The target is a DUF2470 domain-containing protein from Actinomycetota.

Target sequence: MTTVTFAPEVVRAVIGHMNEDHTDDSLVIVRAFAEPDAVSAVMTDLDAEAGTWRAVVGRSAVTVRIPWTVEVVERADLRRAVVALHEAATTPTPRD

Starting minibinder sequence: MERLLRVMEENLRELKKFDDDQVKIHYTMIKSLYERGEKGYLDKEVVINLSLQGIRELREAVPEMKEVEKVLSEFERQLKEVAQ

Co-folded model of the target and the binder:
């Protein structure tokens, strides 16, 4: 599998956009794929394989890494990957 | 809780003045603690402890930024006073 590296300013721009306008989306994603009881989530990093969030669960902060659901090979794919992950999160798997 | 939220609001305002990506990320994390505490999702102890953790992490992320360290030191001092 090919490892893709993004320029730091690309990574920062995507993170900034998510944290300025879309922290609710981050919370939905983290709740769906990692911590259903999270009360906050902030994006802290990303790469071609996954996004990384810091979430508050109970009395602790935890770092969660959630793989993208689409292939990411260039920077234009990052926005689509975040959107796709959020869309997947809005259809959570039933627990029972 | 009112005194804690005032301390956080004042010091978050100071942190927001910096145009550094790491400062912006940590500002967002601590601001989220403020907002969840204000809405009653997190108690005072959790908000204080996680804010102090965020301050320590930012200090390590940008140790060269002396102006940020000044804000972090005062923020940390005020949080510890509220915790007493």
């Amino acid at each position: 599998m090919t490892t893709v590296t993004f320029a730091p300013e690309v990574v920062r721009a995507v993170i900034g956009h998510m944290n300025e306008d879309h922290t609710d989306d981050s919370l939905v994603i983290v709740r769906a794929f990692a911590e259903p009881d999270a009360v906050s989530a902030v994006m802290t990093d990303l790469d071609a394989e996954a996004g990384t969030w810091r979430a508050v669960v109970g009395r602790s902060a935890v770092t969660v890494r959630i793989p993208w659901t689409v292939e990411v090979v260039e920077r234009a794919d990052l926005r689509r990957a975040v959107v796709a992950l959020h869309e997947a999160a809005t259809t959570p798997t039933p627990r029972d | 809780m009112e005194r804690l939220l005032r301390v956080m609001e004042e010091n978050l305002r100071e942190l927001k003045k910096f145009d550094d990506d790491q400062v912006k990320i940590h500002y967002t994390m601590i601001k989220s603690l403020y907002e969840r505490g204000e809405k009653g999702y997190l108690d005072k102890e959790v908000v204080i402890n996680l804010s102090l953790q965020g301050i320590r992490e930012l200090r390590e992320a940008v140790p060269e930024m002396k102006e940020v360290e000044k804000v972090l030191s005062e923020f940390e001092r005020q949080l510890k006073e509220v915790a007493q």

All structures and binding effects described here were computed, not measured.

## Variant 1: L33->K

L33, in the binder's second helix, only grazed target V56. Consider L33->K, which was predicted to worsen binding greatly. The variant had no reliable placement on the target. So slight a contact hardly explains the loss, though a charge may be costly beside a nonpolar valine. The starting design remained the current lead.

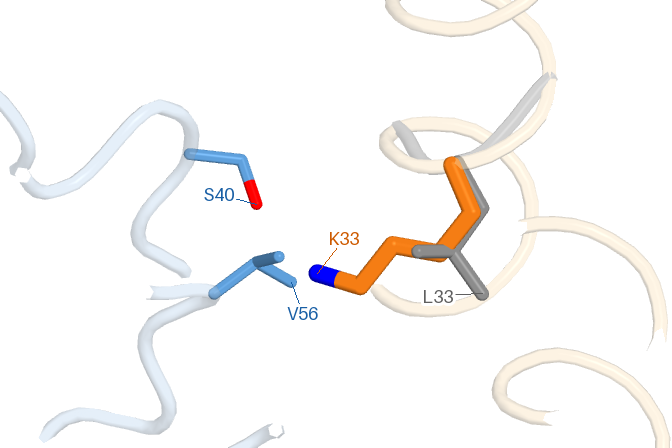
L33->K is laid onto the earlier design's pose near target S40 and V56, with the old side chain gray, the new one orange and target residues blue. Dashes in these pictures mark polar contacts in a single prediction; the text goes by what most predictions agree on, which may be fewer bonds.

## Variant 2: G54->T

Binder G54, in the third helix, had no lasting contact with the target. The G54->T variant, modelled in the complex, was seemingly a much stronger binder and became the current lead. The threonine hydrogen-bonded to target R54. That bond probably helped, and replacing a flexible glycine may also have steadied the helix.

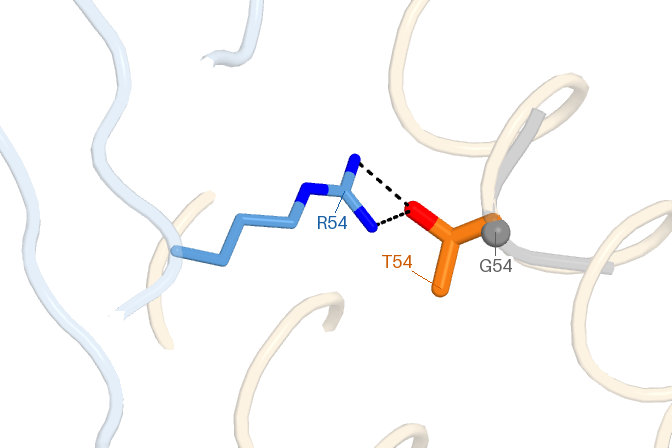
Binder change G54->T is shown with target R54.

## Variant 3: D43->A

D43, in the loop before the binder's third helix, formed a salt bridge with target R59. With D43->A installed, the binder was predicted to be far inferior, and the change was dropped. No dependable bound arrangement emerged. Alanine cannot pair with arginine, which suggests that the bridge helped anchor the loop.

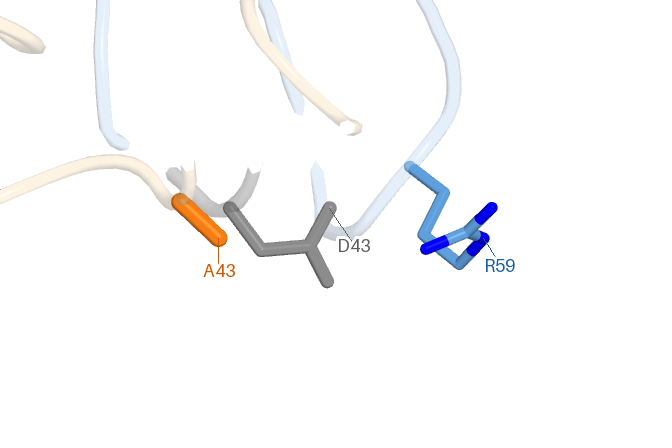
D43->A is shown with target R59.

## Variant 4: E45->N

Binder E45, early in the third helix, also formed a salt bridge with target R59. When introduced, E45->N severely impaired predicted binding, so glutamate stayed. The complex could not be modelled with confidence. Asparagine is polar, but it probably lacked the reach and charge needed to hold the arginine.

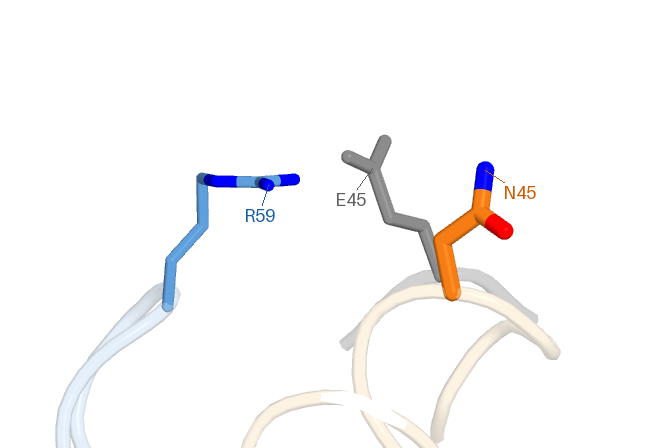
E45->N is shown with target R59.

## Variant 5: D21->F

D21, in the binder's second helix, lay against target R12 and formed a salt bridge with it. The D21->F variant was computed to bind more strongly than the current lead and replaced it. Phenylalanine rested against target R12 and I15. Arginine has a hydrocarbon stem as well as a charged tip, and covering it with a larger, neutral side chain may have been worth more than the charge pair.

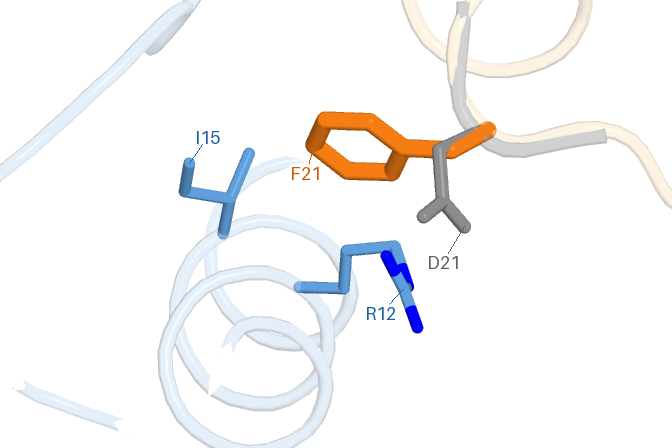
D21->F is shown with target R12 and I15.

## Variant 6: I25->S and R36->M

In the binder's second helix, I25 touched target T44 and R36 touched target V39. Against the current lead, I25->S with R36->M gave a far worse prediction, and neither was kept. Methionine still met target V39 and added S40, whereas serine made no steady contact. Lost isoleucine packing is a plausible cause, but the two effects could not be separated.

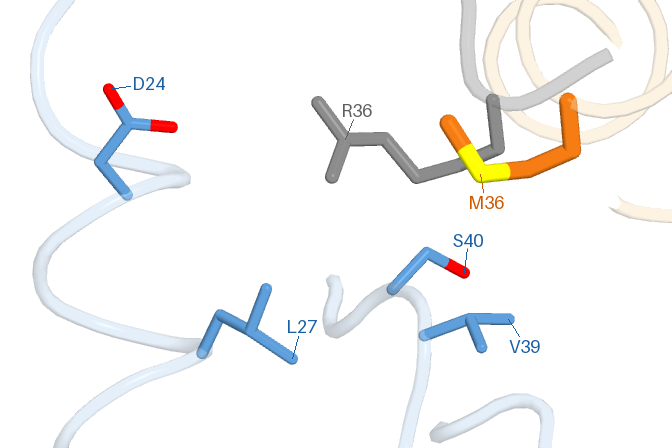
R36->M is shown with target D24, L27, V39 and S40.

## Variant 7: M29->Q and L50->N

Binder M29, in the second helix, sat against target V42 and R54, while L50, in the third, met target V56 and S60. Consider M29->Q with L50->N, a pair that worsened predicted binding and was discarded.

Glutamine hydrogen-bonded to target S40 and R54 and touched V42 and V56. Asparagine touched target V56 and bonded to the backbone of G58. However, binder L42 lost target V56, and binder D43 and V46 both lost target R59. The new hydrogen bonds apparently did not repay that disruption.

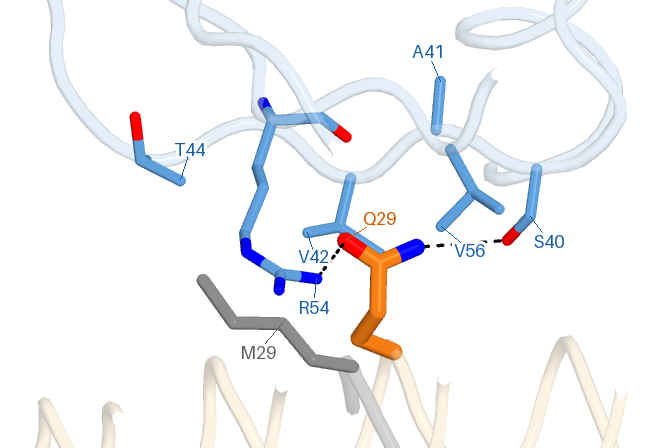
M29->Q is shown with target S40, A41, V42, T44, R54 and V56.

## Variant 8: V46->E

V46, in the binder's third helix, leaned on target R59. Modelled with the target, the V46->E variant appeared to be a much weaker binder and was set aside. Glutamate kept the contact and added a salt bridge, but binder L42 and L50 both lost target V56. Another acid beside binder D43 and E45 may have crowded the site and disturbed the nonpolar packing.

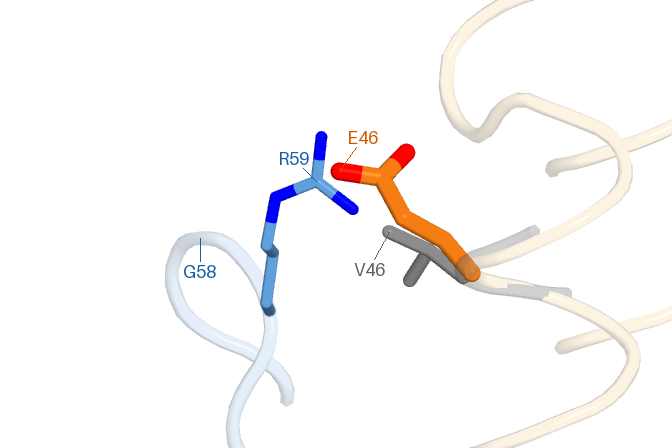
V46->E is shown with target G58 and R59.

## Variant 9: F21->W and M29->L

Binder F21 touched target R12 and I15, and binder M29 touched target V42 and R54. With F21->W and M29->L installed, the binder was predicted to be about equivalent, so the current lead stood. Both replacements kept those partners. Binder R36 shifted its packing from target V39 to S40, binder S32 lost its hydrogen bond, and binder L42 lost target V56. These nonpolar swaps seemed tolerable, at least together.

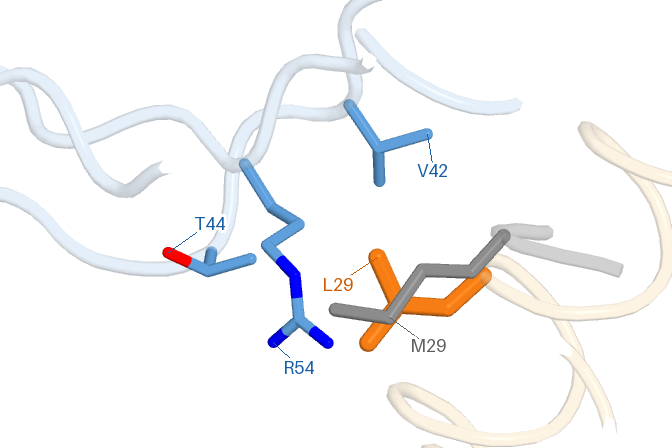
M29->L is shown with target V42, T44 and R54.

## Variant 10: S32->Q and Y41->I

Binder S32, in the second helix, hydrogen-bonded to target S40, while Y41, in the following loop, had no steady partner. Introduced together, S32->Q and Y41->I improved predicted binding, and both entered the current lead.

Glutamine lay against target S40 and hydrogen-bonded to the backbone of target A41. Isoleucine met target V39, although binder T28 lost target N19. Either change, or both, may have improved the fit along this target strand.

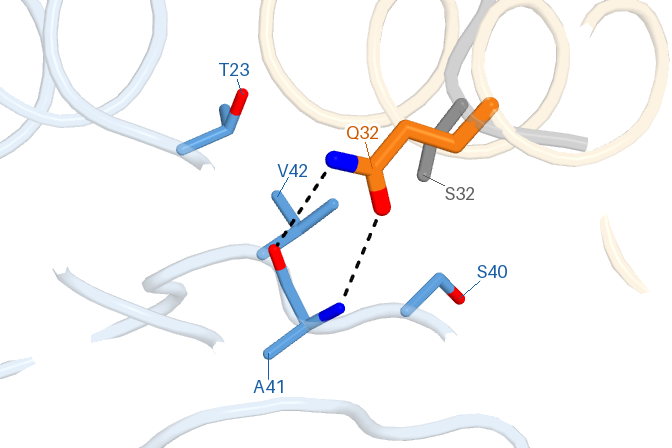
S32->Q is shown with target T23, S40, A41 and V42.

## Variant 11: T28->Y and L42->F

Binder T28, in the second helix, touched target V42, and binder loop residue L42 touched target V39 and V56. The variant carrying T28->Y and L42->F was computed to bind more weakly than the current lead and was not kept.

Tyrosine retained target V42, reached N19 and E20, and hydrogen-bonded to E20. Phenylalanine kept the leucine's partners, but binder I41 lost target V39. One or both rings may have been too bulky, despite the added contacts.

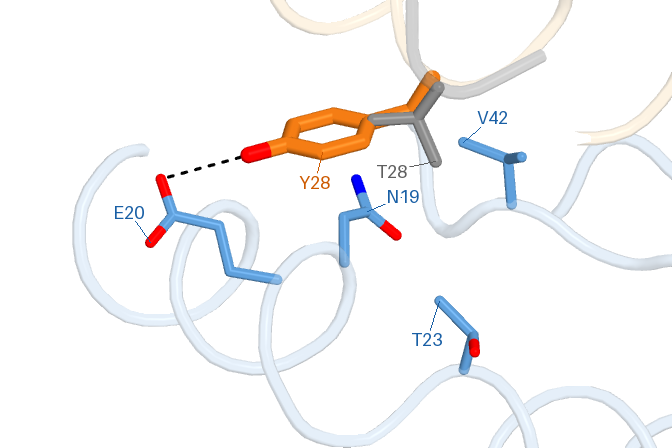
T28->Y is shown with target N19, E20, T23 and V42.

## Variant 12: M29->W

Binder M29 still lay against target V42 and R54. In the modelled complex, the M29->W variant was seemingly a far weaker binder, so methionine stayed. Tryptophan kept both partners and added target A55, V56 and A61. Meanwhile, binder T54 lost its hydrogen bond to target R54, binder L42 lost target V39, and binder Q32 traded packing for a hydrogen bond at target S40. The large ring probably made room for itself at its neighbours' expense.

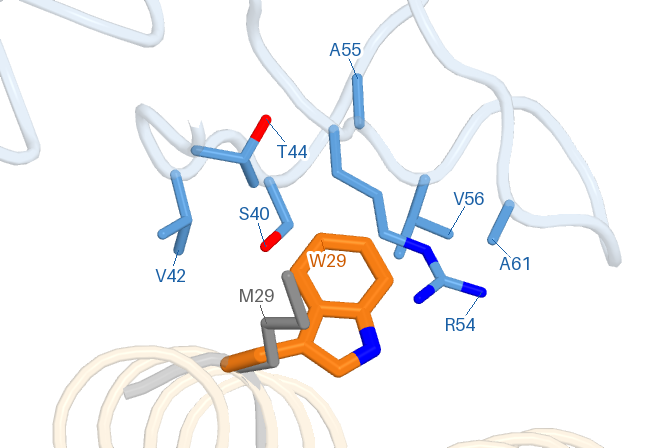
M29->W is shown with target residues including V42, R54, A55, V56 and A61.

## Variant 13: F21->Q

The ring of binder F21 covered target R12 and I15. With F21->Q in place, the binder was expected to be roughly equivalent, and phenylalanine was retained. Glutamine touched only target R12, while binder T28 regained target N19. This suggests that neither an aromatic ring nor its contact with target I15 was essential.

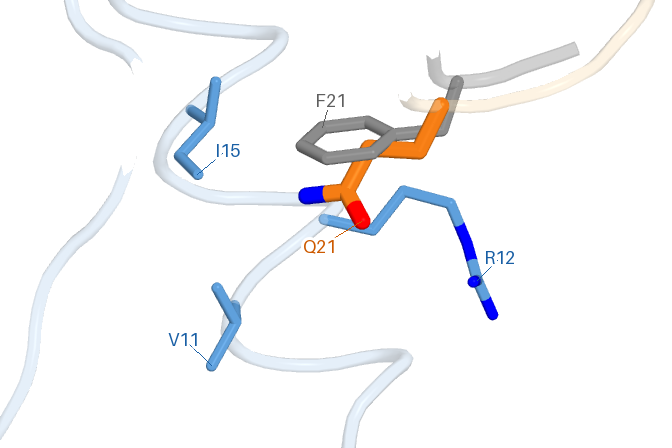
F21->Q is shown with target V11, R12 and I15.

## Variant 14: Q32->V

Binder Q32 touched target S40 and bonded to the backbone of target A41. When introduced, Q32->V had essentially no effect on predicted binding, leaving the current lead in place. Valine nestled against target S40 and V42, and binder T28 regained target N19. The added packing may have offset the missing hydrogen bond.

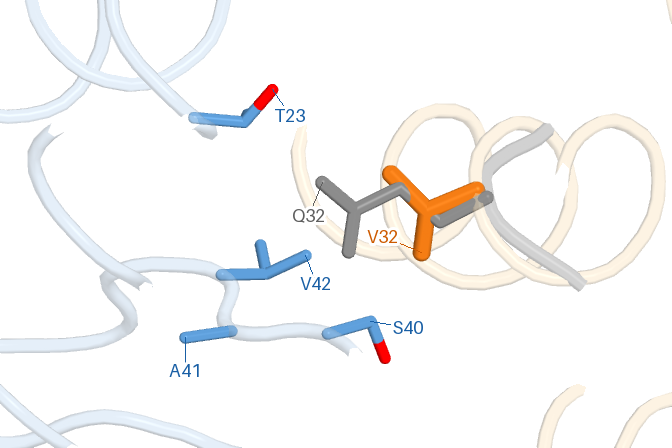
Q32->V is shown with target T23, S40, A41 and V42.

## Variant 15: M29->I and Q32->A

Binder M29 met target V42 and R54, and binder Q32, a helical turn away, engaged target S40 and A41. Relative to the current lead, M29->I with Q32->A was predicted to be worse, and both were dropped. Isoleucine kept the methionine's partners and binder T28 regained target N19, but alanine only brushed target S40 and V42. Alanine may have been too small, or the branched isoleucine may have fitted less well.

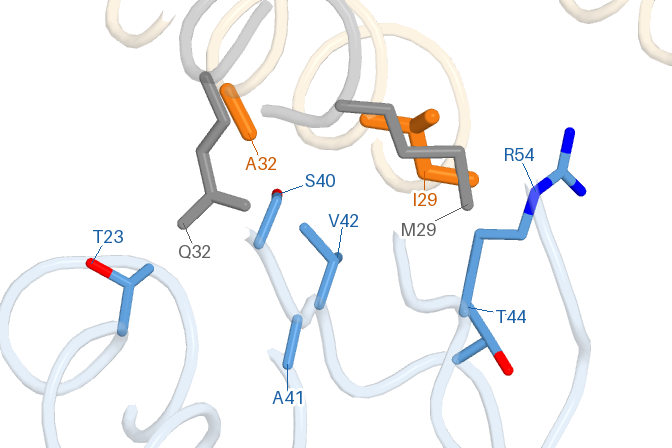
M29->I and Q32->A are shown with target T23, S40, A41, V42, T44 and R54.

## Variant 16: L50->D

Binder L50 rested on target V56 and S60. Consider L50->D, which sharply worsened computed binding and was not carried forward. No trustworthy bound structure was obtained. A short, charged side chain is costly to pull out of water and was probably a poor partner for the valine.

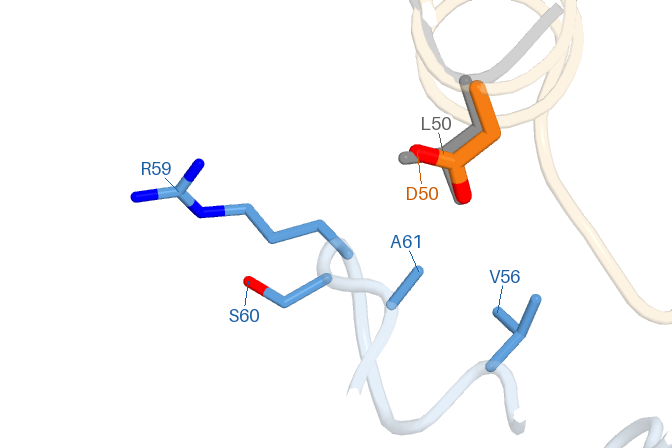
L50->D is shown with target V56, R59, S60 and A61.

## Variant 17: F21->M

Binder F21 remained in contact with target R12 and I15. The F21->M variant, modelled on the target, seemed no different as a binder, so the current lead held. Methionine lay against target R12, and binder T28 regained target N19. As with glutamine, a long, neutral side chain apparently sufficed.

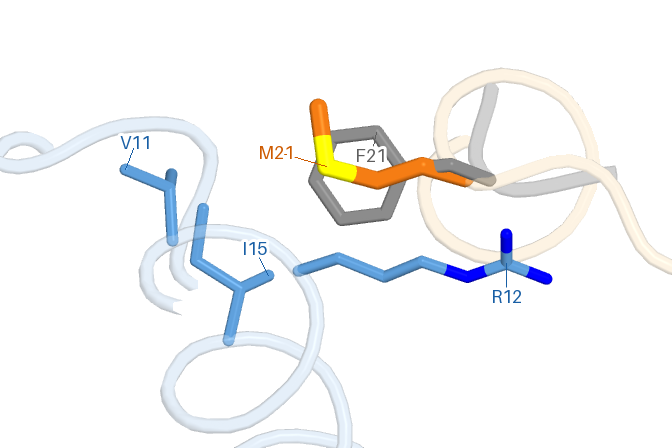
F21->M is shown with target V11, R12 and I15.

## Variant 18: I25->H

In the current lead, binder I25 touched both I15 in a target helix and T44 in a target strand. With I25->H installed, the binder was predicted to be far inferior, and isoleucine stayed. Histidine kept only target T44, and binder Q32 lost its bond to the backbone of target A41. A flat, polar ring probably could not fill this space as isoleucine did.

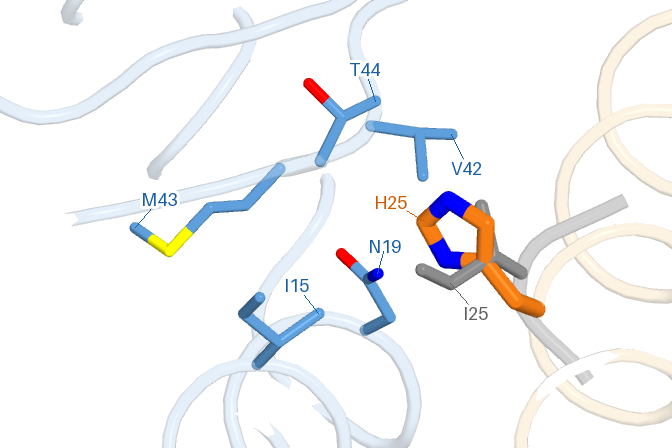
I25->H is shown with target I15, N19, V42, M43 and T44.

## The resulting design

The best design overall was variant 10, which carried D21->F, S32->Q, Y41->I and G54->T. It was predicted to bind far better than the starting design, and its interface was modelled with confidence.

Final sequence: MERLLRVMEENLRELKKFDDFQVKIHYTMIKQLYERGEKGILDKEVVINLSLQTIRELREAVPEMKEVEKVLSEFERQLKEVAQ

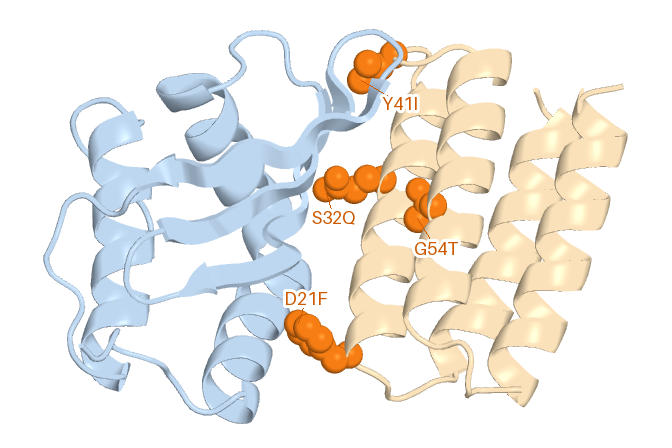
The whole final complex is shown with the target pale blue, the binder pale orange and the side chains that differ from the start as orange spheres.

## What this target wants from a binder

The predictions favor acidic side chains at binder positions 43 and 45 to hold target R59, with valine at 46 alongside. At target R54, they favor a hydrogen-bonding threonine at binder position 54. Binder E57 also formed a salt bridge there, but was never varied.

They also favor nonpolar side chains of moderate size: binder I25 against target I15 and T44, binder M29 (or perhaps leucine) against target V42 and R54, and binder L33 and L50 near target V56. Binder T28, R36, I41 and L42 lined the target's strands too, though they were changed only in pairs of substitutions, so their individual worth is uncertain.

Other binder positions allowed more freedom. Position 21 favored a sizeable neutral residue over aspartate, with phenylalanine, glutamine and methionine faring alike, and position 32 accepted glutamine or valine.

The predictions argue against removing the binder's acid at 43 or 45, or introducing lysine at 33, an acid at 46 or 50, a polar residue at 25 or tryptophan at 29. Added contacts were not enough in themselves: the favored designs preserved the packing around target V56 and the bonds to target R54 and R59.